A minibinder for a SigE family sigma factor

The target, a SigE family RNA polymerase sigma factor from Micromonosporaceae: MEHGSGTEFEAYVVAQWRRLVRVAYLMTGDWNAAEDLVQAALERCFRVWTRVVAGGAEDAYVRRTMVNLYLNTVRRRRFRELLTFRVPERAYVDDQHRVDDRDLLWRALRRLPPRTRTAVVLRHYEGLSEEATAVVMSCSVGNVKRLTADGLRRLRGYLPPTARQEVRTAPHEGGTG

The starting design, a 66-residue minibinder: MKLTKKEIYKKLFEDFDDGDLSIIIKGLSYEELKELYEKNKDVFDDYFDEDEKNAFVQYIVNLKEA

In silico complex, binder last:
Amino acid sequence: MEHGSGTEFEAYVVAQWRRLVRVAYLMTGDWNAAEDLVQAALERCFRVWTRVVAGGAEDAYVRRTMVNLYLNTVRRRRFRELLTFRVPERAYVDDQHRVDDRDLLWRALRRLPPRTRTAVVLRHYEGLSEEATAVVMSCSVGNVKRLTADGLRRLRGYLPPTARQEVRTAPHEGGTG
Amino acid sequence: MKLTKKEIYKKLFEDFDDGDLSIIIKGLSYEELKELYEKNKDVFDDYFDEDEKNAFVQYIVNLKEA
Repeated sequence: MEHGSGTEFEAYVVAQWRRLVRVAYLMTGDWNAAEDLVQAALERCFRVWTRVVAGGAEDAYVRRTMVNLYLNTVRRRRFRELLTFRVPERAYVDDQHRVDDRDLLWRALRRLPPRTRTAVVLRHYEGLSEEATAVVMSCSVGNVKRLTADGLRRLRGYLPPTARQEVRTAPHEGGTG
Repeated sequence: MKLTKKEIYKKLFEDFDDGDLSIIIKGLSYEELKELYEKNKDVFDDYFDEDEKNAFVQYIVNLKEA
């Protein structure tokens, strides 16, 4: 393929970079990690971009790539810590940004386990359905329902009443029939 | 939900794509793996989905039979 696919990819990156980094930041809790995650996801997508564009679902493919990279990375790191009996590393960049300390929603999100946080971000911030979230996270719809419900419950406990308005809108569906 | 041996291997080792972890896991006894899982259920709940947890448990059960 010629230069056209490279130009189309660059246009996509310019148009979507800020949104992708914000989603990644809500998952990782760290701006550097968020940018690294988005860059890694886009590099993988670039190698197959012609096929991604032909499929007509660029945003979904990029989100899935990014989320899978994130969840796999945190799972590998945590499992390695368990196997080596290491104490988990603390955040390396703390208190440099008052936004991190003063953003009550972000502070609450950071307290969620990674899979729970990711489900909440995809369902609430990105507005994905439970089924679409399950595809992006490579898990069952039942798991998404459980993670989202637990995450919303925990967020309500971490937030003052005024901030809860931002997380209250998720519909709750009973999927057992 | 019982996984096949191929599905167990894929979930635990190919998705990790980390030879060092695979070697370490294969070097642990049934008792060590069982204790790891039982003492860290919260970590498995937080970081692994249901299929991955089932694969880990099934791997442990298969070691006992060996």

The site centers on a helical stretch of the target from N72 to L83, where arginines mingle with hydrophobic residues, and extends to R44 and to P113, P114 and R115. Every structure and outcome here is computed by prediction, and none is measured in a laboratory. The starting design has no reliably predicted position on the target.

For binding to the target, E14K with L21I is predicted to be beneficial. The binder now settles into place, with I21 in its second helix resting against the target's R76, F79, R80 and L83. A branched hydrocarbon plausibly suits these greasy side chains and arginine stems. K14, in a loop, makes no lasting contact, though the two mutations are not tested apart. Both are kept.

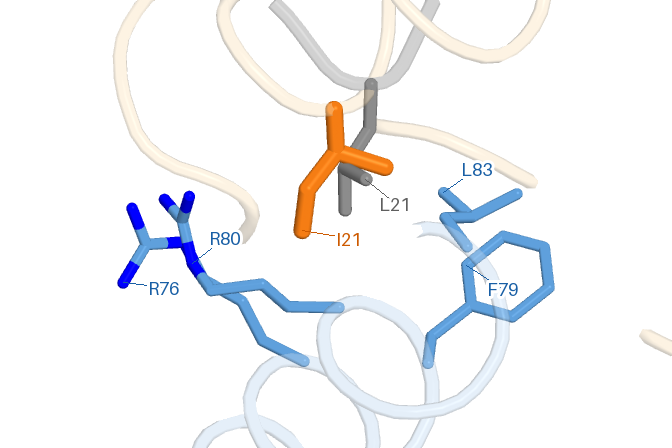
L21I beside the target's R76, F79, R80 and L83, with the old side chain gray, the new one orange and target residues blue. In every panel, a dashed line is a polar contact in that particular model; the text goes by what most predictions agree on, which may be fewer bonds.

In terms of binding the target, I25V with D46K is expected to make the binder far inferior to the best design so far. I25 lies against the target's F79 and L83, and D46 against its P113, but the variant has no dependable placement. Valine may fall short, or lysine may be unwelcome near so many arginines. Neither is kept.

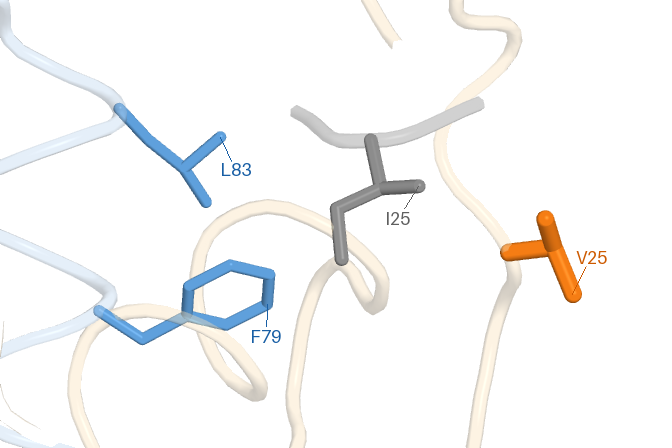
I25V, overlaid on the earlier pose, with the target's F79 and L83.

Should V43A and F56Q be made, predicted recognition of the target deteriorates sharply. V43 in the third helix meets the target's R78 and L82, and F56 in the fourth meets its F79. Both mutations remove hydrophobic surface, which may be why the pose dissolves. The pair is dropped.

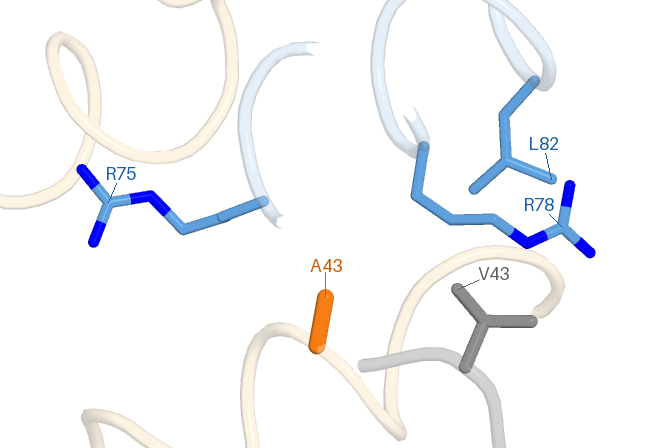
V43A, overlaid on the earlier pose, with the target's R75, R78 and L82.

When I24L and Y47E are applied, modelled contact with the target weakens. I24 touches the target's L83, while Y47 spreads across its V74, R75, R78 and P114. The variant cannot be placed with confidence and is discarded. Losing the broad ring seems the likelier cause, even though glutamate complements arginine in charge.

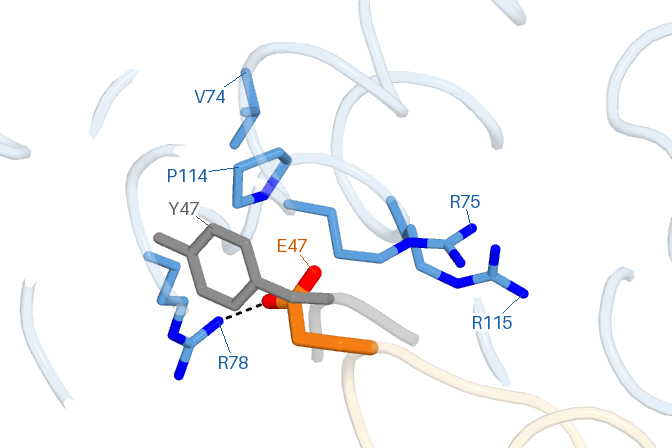
Y47E with the target's V74, R75, R78, P114 and R115.

For binding to the target, the combination of K5E, V43I and E52M is computed to be beneficial. The contacts do not explain why. Position 5 stays clear of the target, I43 keeps the target's R78 but leaves L82, and M52 gives up the glutamate's packing and salt bridge with R75. The binder's D15 also loses a hydrogen bond to the target's N72. All three mutations are carried forward.

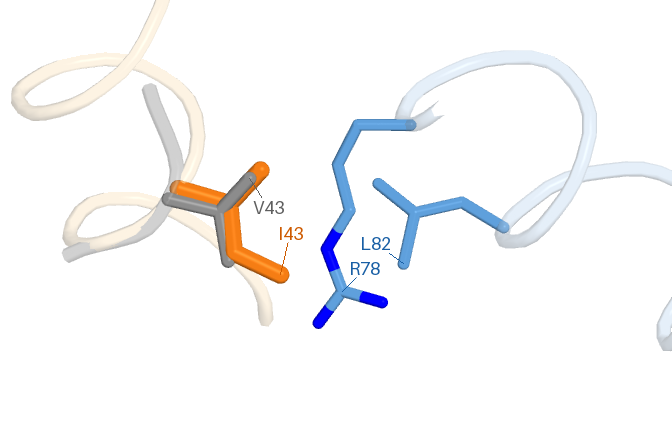
V43I with the target's R78 and L82.

Y47F is predicted to leave the binder far inferior to the best design so far. Besides lying on the target's V74, R75, R78 and P114, the tyrosine shares a backbone hydrogen bond with R75. Phenylalanine lacks only the hydroxyl, yet the pose is lost. Taken with the glutamate variant, this suggests that the position needs ring and hydroxyl together. Tyrosine stays.

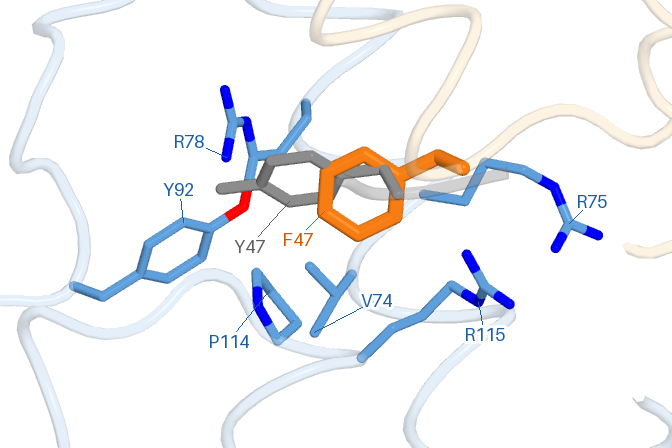
Y47F with the target's V74, R75, R78, Y92, P114 and R115.

Should F44I be made, recognition of the target is expected to deteriorate greatly. The binder's F44 sits against the target's F79, and with isoleucine no convincing arrangement remains. Hydrophobicity alone appears insufficient where a flat ring can meet another ring. The mutation is rejected.

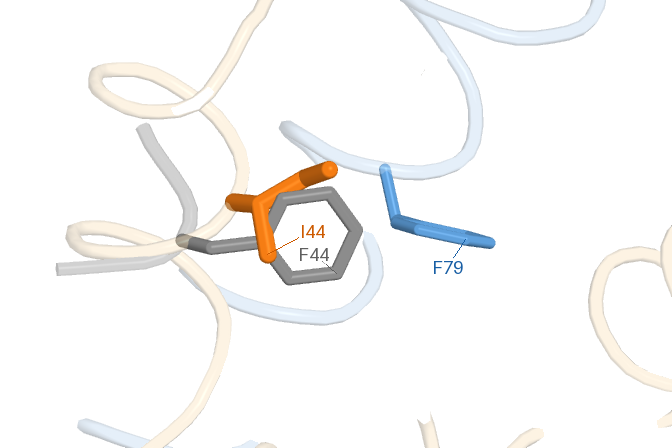
F44I, overlaid on the earlier pose, with the target's F79.

When I8L and I24E are applied, predicted contact with the target strengthens. Position 8 has no stable contact either way, and E24 only grazes the L83 that isoleucine leans on. The binder shifts, however: its L12 gains a backbone hydrogen bond to the target's R75, and its F13 settles onto R75 and R76. In exchange, its F16 leaves the target's F79 and its D20 loses a salt bridge to R80. The gain may come from this reseating of the first helix. Both mutations are kept.

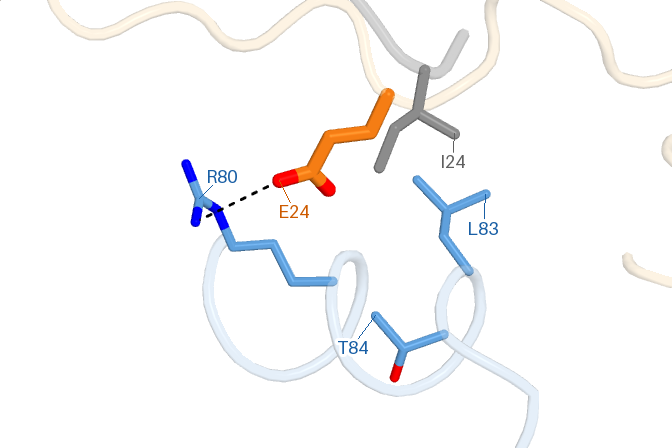
I24E with the target's R80, L83 and T84.

For binding to the target, I23E is predicted to be beneficial. Neither residue at this second-helix position holds a contact, although the neighboring E24 now rests on the target's L83. The effect is presumably indirect, perhaps because added negative charge suits an arginine-rich partner. E23 is retained.

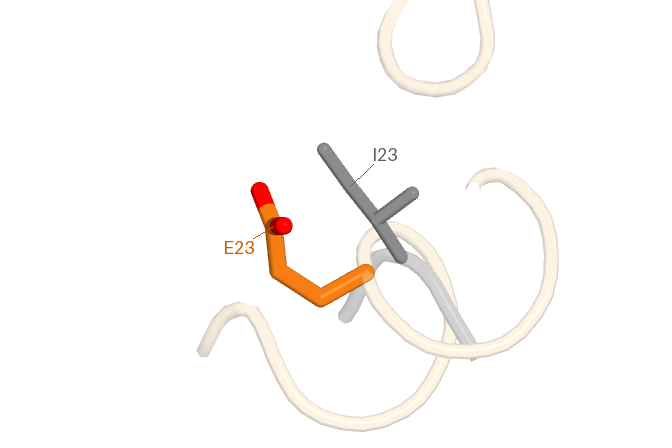
I23E, with no target residue near enough to be drawn.

In terms of modelled binding, I25F with M52A makes the binder far inferior to the best design so far. F25 adds the target's L83 to its contact with F79, while A52 loses the hold on R75 that methionine has by now acquired. The binder's Y9 gains a hydrogen bond to the target's R76, and E24 a salt bridge to R80. But the binder's I21 leaves R76 and F79, and L12 loses its bond to R75. The larger ring may pry its neighbors away, and the new contacts do not seem to compensate. The pair is dropped.

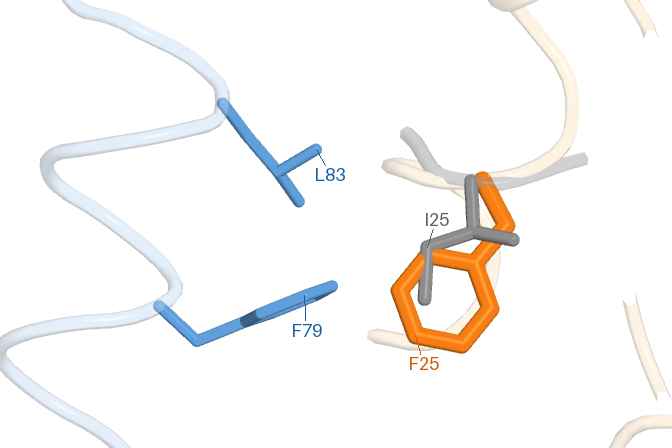
I25F with the target's F79 and L83.

Should D18Q, I21P and F44M be made, computed recognition of the target deteriorates severely. No reliable pose survives, and each mutation is suspect. Glutamine removes the charge that D18 pairs with the target's R80, proline can distort the helix where I21 meets the site, and methionine replaces a ring lying on the target's F79 and L82. None is adopted.

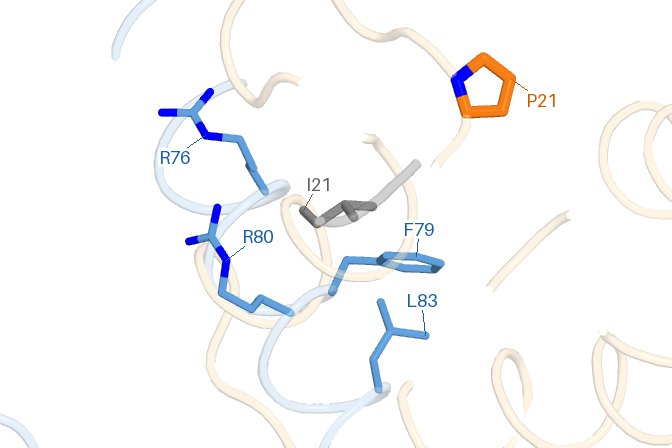
I21P, overlaid on the earlier pose, with the target's R76, F79, R80 and L83.

When D15E and F48W are applied, contact with the target is expected to weaken greatly. The longer acid keeps a salt bridge to the target's R76 but trades R44 for R75. W48 covers the target's R75 and F79 as phenylalanine does, and the binder's F16 returns to F79. Yet the binder's L12 and F13 lose their backbone hydrogen bonds, and F13 leaves R75. The larger side chains may displace the first helix, and neither is kept.

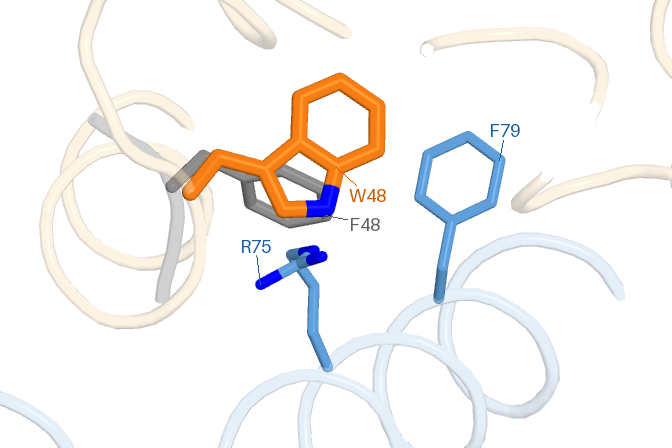
F48W with the target's R75 and F79.

For binding to the target, the set L12F, F13Y and I43R is predicted to be very harmful. The binder's L12 has its backbone bond to the target's R75, F13 has one to N72 and lies on R75, R76 and F79, and I43 meets R78 and L82. The variant finds no secure position and is discarded. Extra bulk may crowd the first helix, or the new arginine may repel the target's R78.

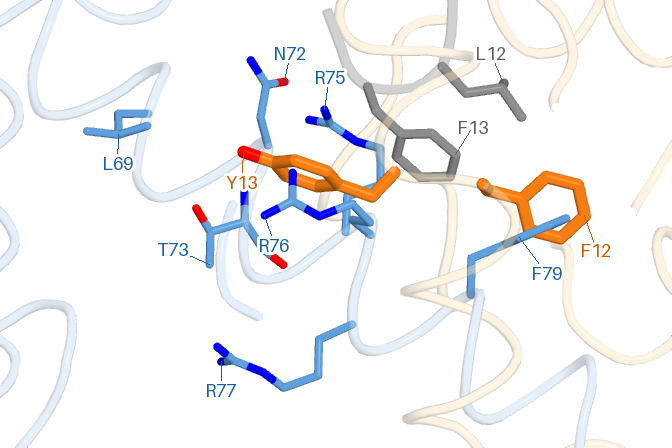
F13Y and L12F, overlaid on the earlier pose, with the target's L69, N72, T73, R75, R76, R77 and F79.

Together, L12M, D49S and F56H are computed to make the binder far inferior to the best design so far, with no trustworthy pose. L12 bonds to the target's R75, and D49 only brushes its R115. Histidine, like glutamine earlier, puts a more polar group where F56 meets the target's F79, a plausible but unisolated cause. All three are dropped.

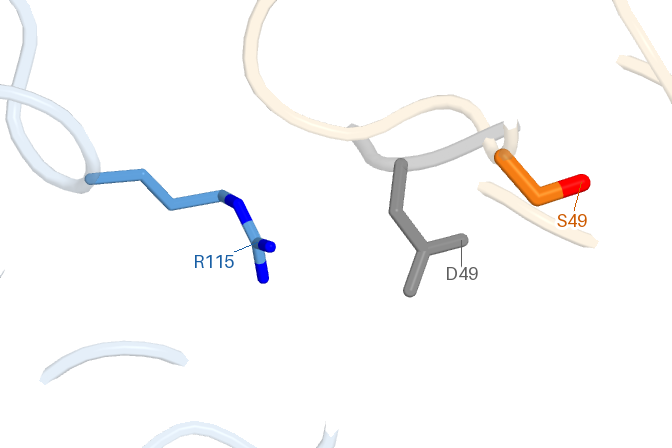
D49S with the target's R115.

Should E24F, L36A and F44L be made, predicted recognition of the target deteriorates steeply. E24 rests on the target's L83, L36 on L82, and F44 on F79 and L82. The loss of a defined pose fits the other variants lacking a ring at position 44, though the shortened side chain at 36 or the bulky one at 24 could contribute. The set is rejected.

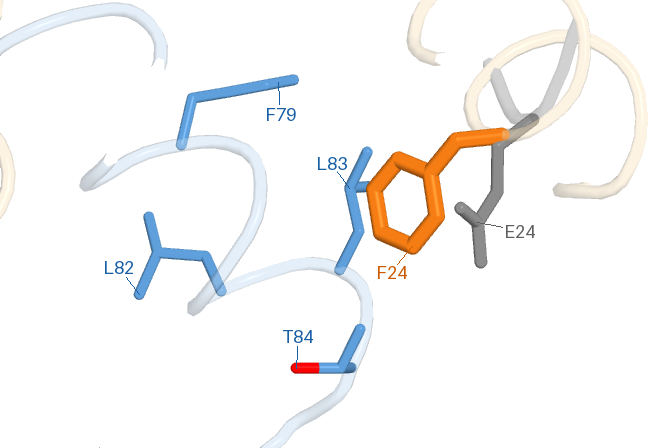
E24F, overlaid on the earlier pose, with the target's F79, L82, L83 and T84.

When E24D and F48Y are applied, modelled contact with the target weakens greatly. D24 exchanges the target's L83 for packing and a salt bridge with R80, and Y48 keeps R75 but loses F79. The binder's F13 leaves R75 and F79, and L12 loses its hydrogen bond. As with tryptophan, enlarging position 48 may unseat the first helix. Neither mutation is kept.

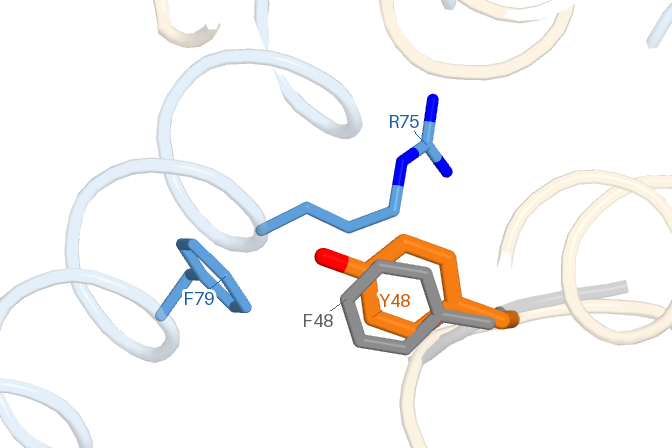
F48Y with the target's R75 and F79.

The best design overall carries K5E, I8L, E14K, L21I, I23E, I24E, V43I and E52M, and is predicted to bind far better than the start, with a confidently modelled interface: MKLTEKELYKKLFKDFDDGDISEEIKGLSYEELKELYEKNKDIFDDYFDEDMKNAFVQYIVNLKEA

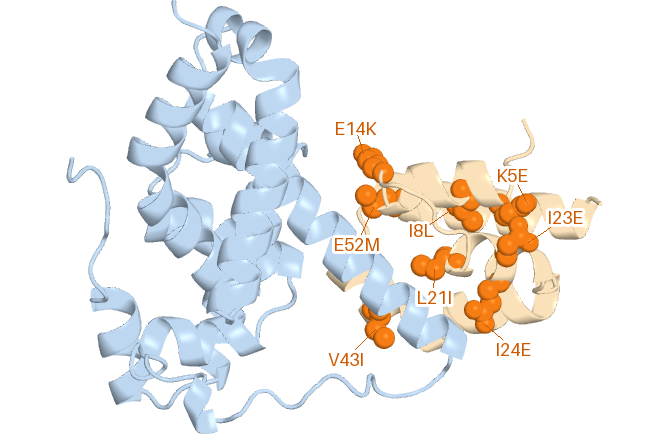
The whole final complex, with the target pale blue, the binder pale orange and side chains that differ from the start as orange spheres.

The predictions favor a binder that surrounds the target's F79 with hydrophobic side chains: phenylalanines at 13, 44, 48 and 56, and isoleucines at 21 and 25. The binder's L36 and I43 extend this cover to the target's L82. The clearest requirements, each tested alone, are tyrosine at 47, lying across the target's V74, R75, R78 and P114, and phenylalanine at 44. The preferred design also pairs aspartates with the target's arginines, D15 with R44 and R76 and D18 with R80, and has glutamates at 23 and 24.

The predictions disfavor shrinking the hydrophobic contacts around F79 and L82 or making them polar, and they disfavor larger rings at 13, 25 and 48, though this evidence comes from combined mutations. Above all, they disfavor buying a new salt bridge at the cost of the backbone hydrogen bonds and close packing that seat the binder's L12 and F13 against the target's N72 and R75.